The target is a DUF695 domain-containing protein from Hymenobacter.

Target sequence: MKYICKLFLLLLLPLSSCFWGSEFEEKHITGKYYTSGYEHWQQPMSAVYLYFKETDDEVSEALIPEMLEAVGANERNIVLKGFGENHYYIARIVSDADRNTARKNILGPLDKSTFYQKLRQMNGDTALCFTHHYQML

Starting nanobody, numbered sequentially along its chain: QVQLQESGGGLVQAGGSLRLSCAASGTIFSDYTVGWYRQAPGKEREFVATILSTGGTSYADSVKGRFTISRDNAKNTVYLQMNSLKPEDTAVYYCAVLDYRRRPIFYWGQGTQVTVSS

The two are predicted to dock like this:
């Protein structure tokens, strides 16, 4: 009896891993801002871009022209990191606006030192850091 | 099914220039984000440049000021103008499209080899 139960548990675990591949997922950040990319089993999401949905069912072009390495948000701002040393962005959150206005409220690409300087100027002392991390492909 | 074909690669000496082209069939580029990526032997594929449908562009730090991405929507083609080429630019260059119309899906080309000799 013990041997049979252990055997079934071991067989199920490997099979479960093999059946779960990547799939496209949208993740809500705040307001009308979303990320989308490919979810992977036991790995970071890949091919992640930032989007702004004017309506819930809308599919649109990304707000910034690159894949994201990291994202964070608070009530006022979204911080974004592309791949590379000088690929930082700060998006001021807009609530009653179109996508064009949302795009115009994105500052970047910035180098690291300029990013943290601007973030302090725009966000004050609120704790805003990169909380989600992604892989490129 | 979308198909992408890169062209314009080859062998060039350091300091030289090449222009890569990415032509699409089965879709229209004008509504899509298009990018260039590259992969050197033994390295991971890396971002080079991207262009939004609205014309916004972004570049990898290593190519900024030397490479220019552009699109010609009438020809359904995206270009990568590569100037001041360096040996470290040697790689296979890939075109990629993000299709938003049905479900955001990446379409990749087969790649074109760029070799920069010293």

All structures and outcomes here are computed rather than measured, so each statement about binding is a prediction drawn from a modelled interface.

The first variant, T50S+L52V, trims two binder side chains in CDR2. Thr50 rests on target Pro65 and hydrogen-bonds to its backbone, while Leu52 lies against target Glu61, Ile64 and Pro65. The variant is predicted to bind far worse than the starting design. No reliable pose emerges; valine may be too short to cover this loop, but the two effects cannot be separated.

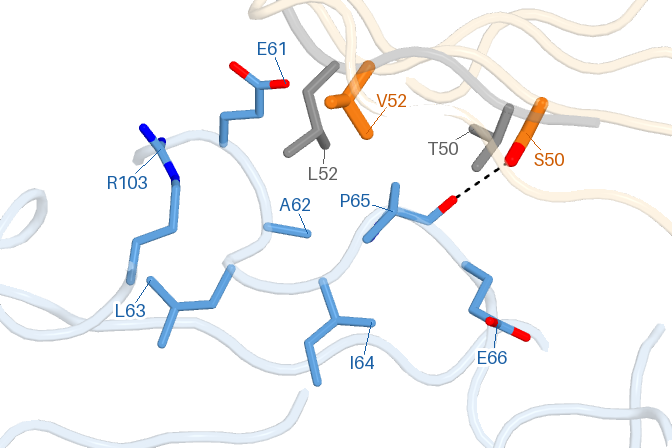
T50S+L52V beside target Glu61, Ile64 and Pro65, with old side chains gray, new ones orange and target residues blue. These views use one predicted model apiece and draw its polar contacts as dashes; the text follows the consensus of the predictions, so the two can differ.

In S58I+Y100W, CDR2 gives up a serine that touches target Pro65 and hydrogen-bonds to Glu66. CDR3 gives up a tyrosine that contacts target Tyr51 and Val59 through Glu61, and bonds to the Ala62 backbone. A large predicted loss follows. The new contacts are uncertain, though isoleucine cannot form a side-chain hydrogen bond and tryptophan may be too bulky.

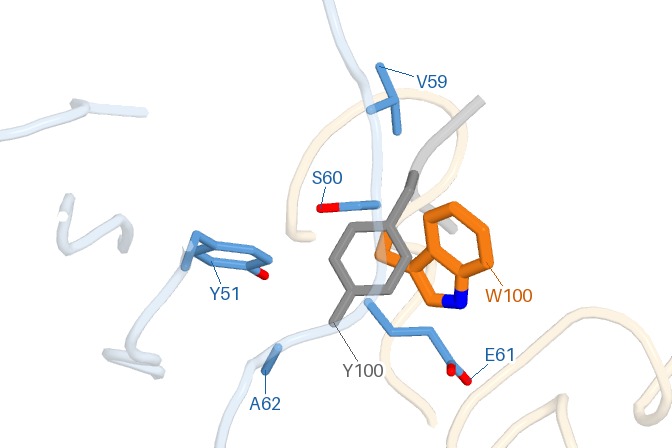
Y100W near target Tyr51 and Val59 through Ala62.

L52D+F106Y puts a charge where binder Leu52 meets target Glu61, Ile64 and Pro65, and adds a hydroxyl to CDR3 Phe106, which sits on target Ala47, Tyr49 and Met67. The pair is predicted to be very harmful. Without a dependable pose, one can only suggest that aspartate suits neither the nonpolar patch nor the neighbouring glutamate.

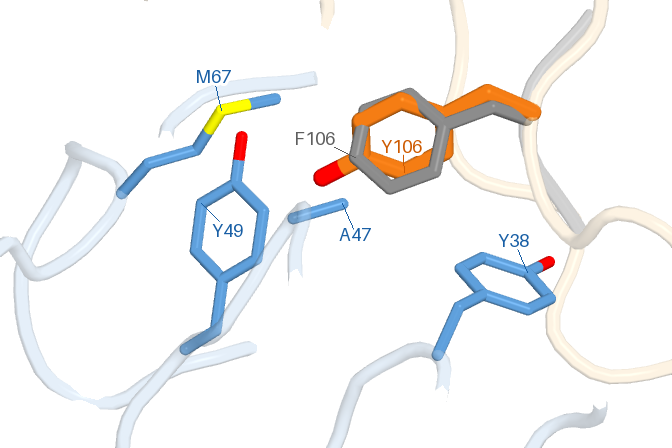
F106Y overlaid on the starting pose, beside target Ala47, Tyr49 and Met67.

S53M replaces a CDR2 serine that hydrogen-bonds to target Glu61 through both backbone and side chain. This variant is predicted to bind worse. Methionine cannot be placed with confidence, but losing the hydroxyl that engages the carboxylate is a plausible cause.

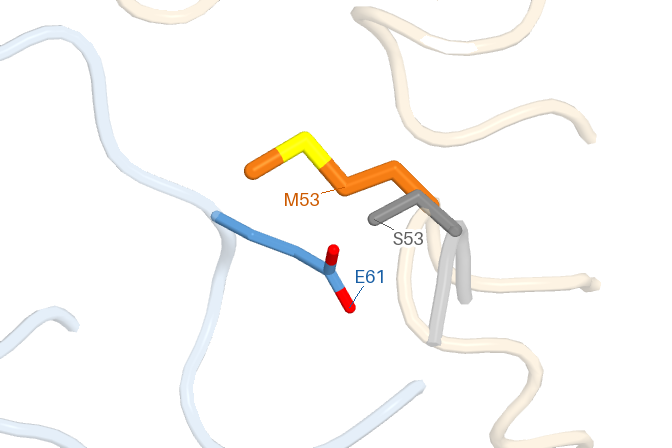
S53M beside target Glu61.

L52F+G56R enlarges two CDR2 residues: Leu52, on target Glu61, Ile64 and Pro65, and Gly56, which only grazes that proline. The result is a predicted loss, with no trustworthy pose. A rigid ring may fit the loop less well than leucine, although the arginine could also be responsible.

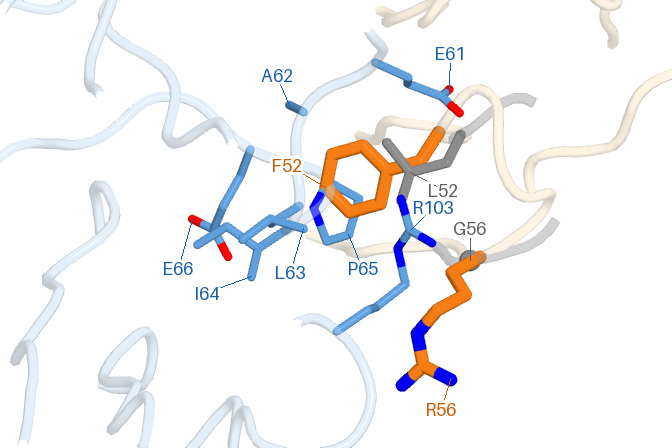
L52F+G56R overlaid on the starting pose, near target Glu61 through Glu66.

L52P changes the same leucine alone, again at its contact with target Glu61, Ile64 and Pro65. Binding is predicted to be far worse, and the geometry is unresolved. Proline probably sacrifices the leucine's reach, and its constrained backbone may disturb the bonds of binder Ser53 next door.

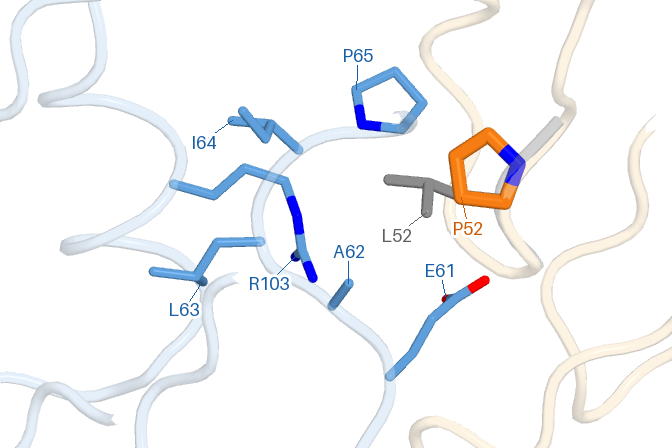
L52P overlaid on the starting pose, near target Glu61, Ile64 and Pro65.

S53F+I105M exchanges the binder serine bonded to target Glu61, along with a CDR3 isoleucine that brushes target Tyr38. The combination is predicted to be harmful. No new contacts can be assigned, but the result agrees with S53M in suggesting that position 53 needs its small hydrogen-bond donor.

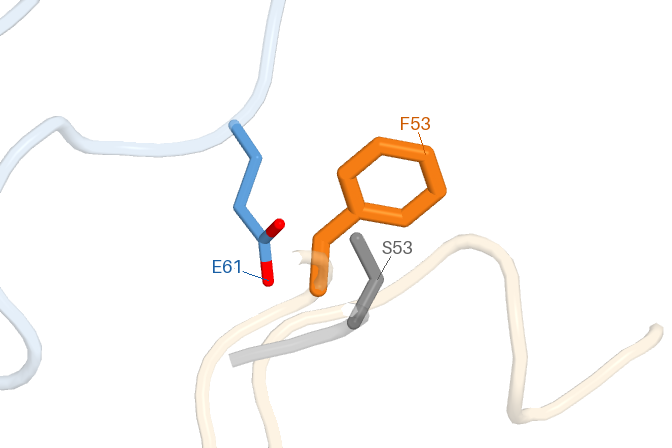
S53F overlaid on the starting pose, beside target Glu61.

I51H+L52Y alters CDR2 Ile51, which has no consistent target contact, and Leu52, with its contacts to target Glu61, Ile64 and Pro65. The variant is predicted to bind worse, leaving the starting design as the incumbent. Its pose is uncertain; tyrosine may crowd the target loop, or histidine may unsettle the nanobody's own packing.

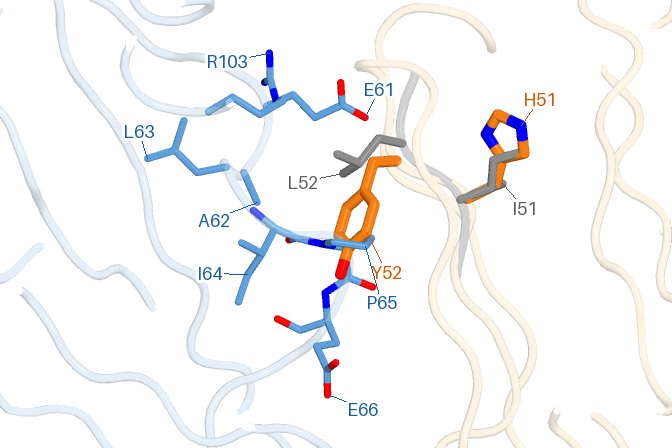
I51H+L52Y overlaid on the starting pose, near target Glu61 through Glu66.

Y32N+R103S shortens CDR1 Tyr32, in marginal contact with target Glu61, and CDR3 Arg103, which leans on target Phe24. This brings a predicted gain, and the variant becomes the incumbent. Asn32 remains peripheral and Ser103 makes no lasting contact. The backbone of binder Phe106 gains a hydrogen bond to target Tyr38, while binder Thr50 loses its bond to target Pro65. These contacts do not clearly explain the gain.

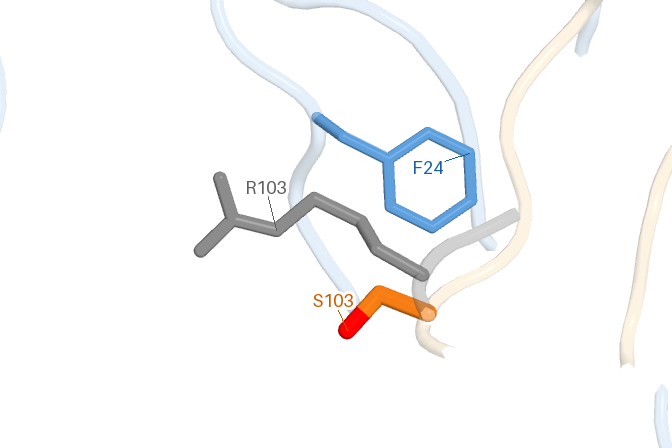
Binder substitution R103S beside target Phe24.

G56W+Y100F adds a large ring at binder Gly56, which scarcely reaches target Pro65. It also removes the hydroxyl of binder Tyr100, a residue now touching target Tyr51, Ser60 and Glu61 and bonded to the Ala62 backbone. The variant is predicted to bind better, and both substitutions are carried forward. Trp56 spreads over target Ile64, Pro65, Tyr89 and Ile106, while Phe100 lies along target Val59 through Ala62 without the hydrogen bond. Binder Phe106 also loses its backbone bond. Newly buried nonpolar surface may outweigh these losses, though neither substitution is tested alone here.

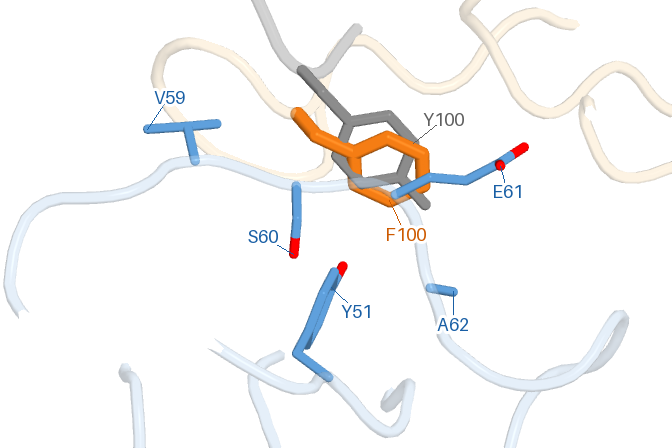
Y100F near target Tyr51 and Val59 through Ala62.

W56I swaps the binder tryptophan covering target Ile64, Pro65, Tyr89 and Ile106 for a smaller, branched residue. The predicted loss is large. The nanobody adopts a different pose, with Ile56 against target Phe83. Hydrophobicity alone thus seems insufficient, and the broad indole probably helps hold the incumbent in place.

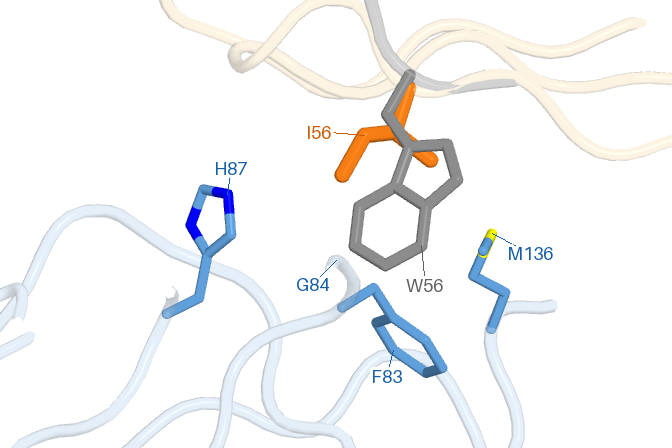
W56I near target Phe83, Gly84, His87 and Met136, with the earlier binder overlaid on the variant's pose.

L52R+I105V changes binder Leu52, still against target Glu61, Ile64 and Pro65, and binder Ile105, still just brushing target Tyr38. The variant is predicted to bind far worse than the incumbent and has no reliable pose. Despite the nearby glutamate, a long charged side chain probably cannot replace leucine's nonpolar fit, although the valine may contribute.

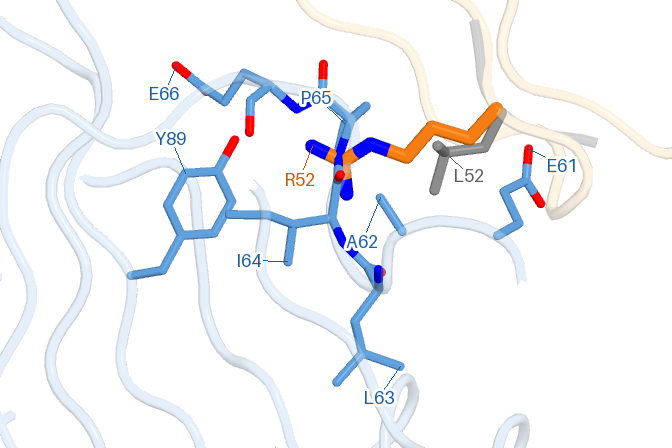
L52R overlaid on the incumbent's pose, near target Glu61, Ile64, Pro65 and Tyr89.

T54D places an acid at CDR2 Thr54, which rests against target Arg103. It is predicted to be helpful and joins the incumbent. Asp54 forms a salt bridge with that arginine, so charge pairing is the likely reason. Binder Trp56 now also contacts the arginine and binder Ile105 settles onto target Tyr38, while binder Thr33 loses its packing against target Glu61.

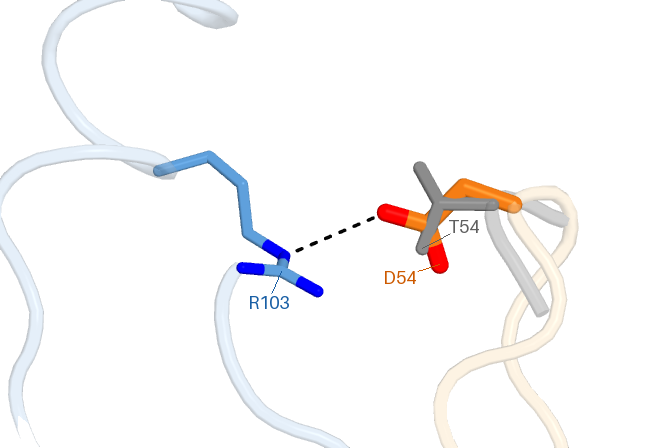
T54D beside target Arg103.

I105R replaces the CDR3 isoleucine that now lies against target Tyr38 and bonds to it through its own backbone. Predicted binding is about unchanged, and the incumbent stays. Arg105 has no persistent target contact, which suggests that the isoleucine's interactions contribute little.

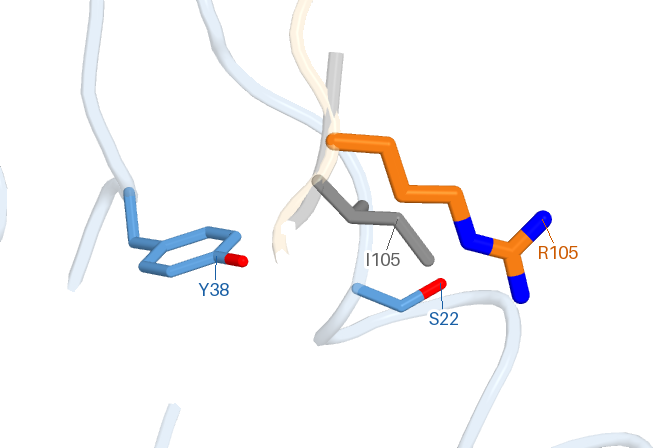
I105R near target Ser22 and Tyr38.

T50S+P104Q modifies binder Thr50, on target Pro65, and CDR3 Pro104, which touches target Phe24 and bonds through its backbone to target Tyr38. The pair is predicted to be harmless but is not adopted. Ser50 hydrogen-bonds to the target Pro65 backbone, and Gln104 contacts target Phe24 and Val59 without the Tyr38 bond, so gains and losses may cancel. Tolerance of Ser50 here points to L52V as the likelier problem in the first variant.

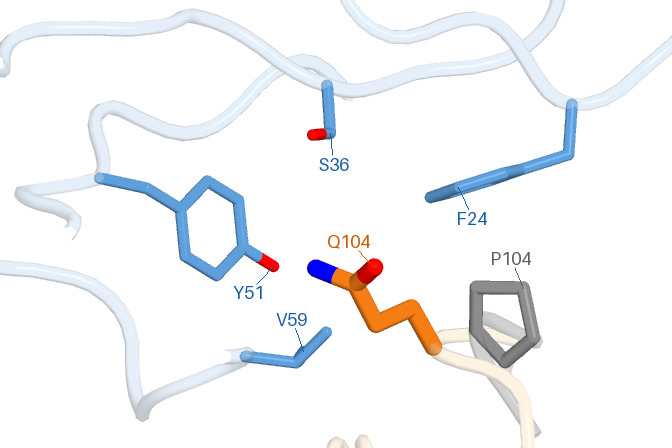
P104Q near target Phe24, Ser36, Tyr51 and Val59.

L98V+F106V shrinks two CDR3 residues: Leu98, on target Tyr49, and Phe106, on target Tyr49 and Met67. The outcome is a predicted loss. Val98 keeps its contact, whereas Val106 only skims target Tyr38, Ala47, Tyr49 and Met67, and some framework contacts shift. Losing the aromatic ring is the likelier cause, though it is not isolated.

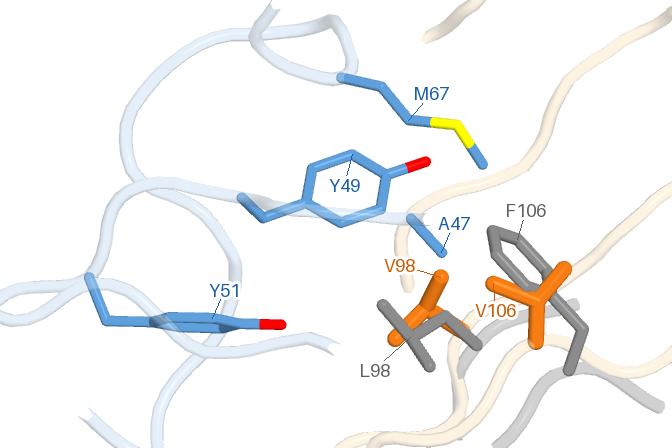
L98V+F106V near target Ala47, Tyr49, Tyr51 and Met67.

The best design overall carries Y32N+T54D+G56W+Y100F+R103S and is predicted to bind far better than the start.

Final sequence: QVQLQESGGGLVQAGGSLRLSCAASGTIFSDNTVGWYRQAPGKEREFVATILSDGWTSYADSVKGRFTISRDNAKNTVYLQMNSLKPEDTAVYYCAVLDFRRSPIFYWGQGTQVTVSS

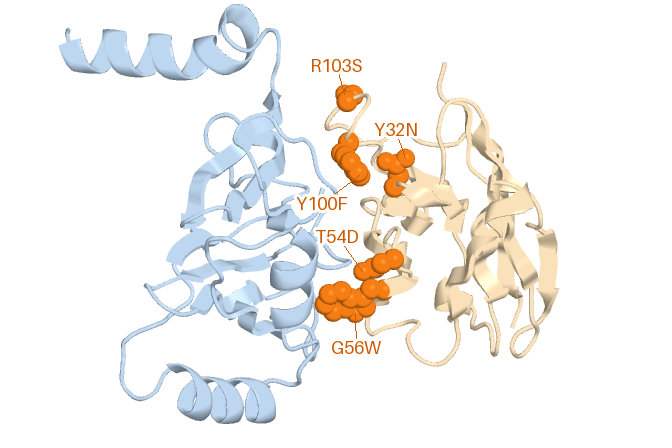
The final complex, with the target pale blue, the binder pale orange and side chains that differ from the start as orange spheres.

Against this target, the predictions favor a CDR2 that combines close nonpolar packing with matched polar partners. Binder Leu52 and a broad Trp56 cover target Ile64 and Pro65, with the tryptophan extending to target Tyr89. Beside them, a small donor such as Ser53 engages target Glu61, and an acid at position 54 pairs with target Arg103. Binder Thr33 and Ser58 add hydrogen bonds to target Glu61 and Glu66, respectively.

In CDR3, the favored design has Phe100 along target Val59 through Glu61, Leu98 on target Tyr49, and an aromatic Phe106 on target Tyr49 and Met67. Binder positions 103 to 105 appear more permissive. The framework supplies further contacts that no variant tests: Tyr37, Arg45 and Phe47 meet the target surface formed by Met67, Met136 and Leu137, and binder Asp61 bonds to target Glu85 and His87.

The predictions argue against bulky nonpolar residues at binder position 53, isoleucine in place of Trp56, and shrinking positions 98 and 106 together. They also favor leaving Leu52 alone, since every variant that replaces it is predicted to bind worse, although only proline is tested singly.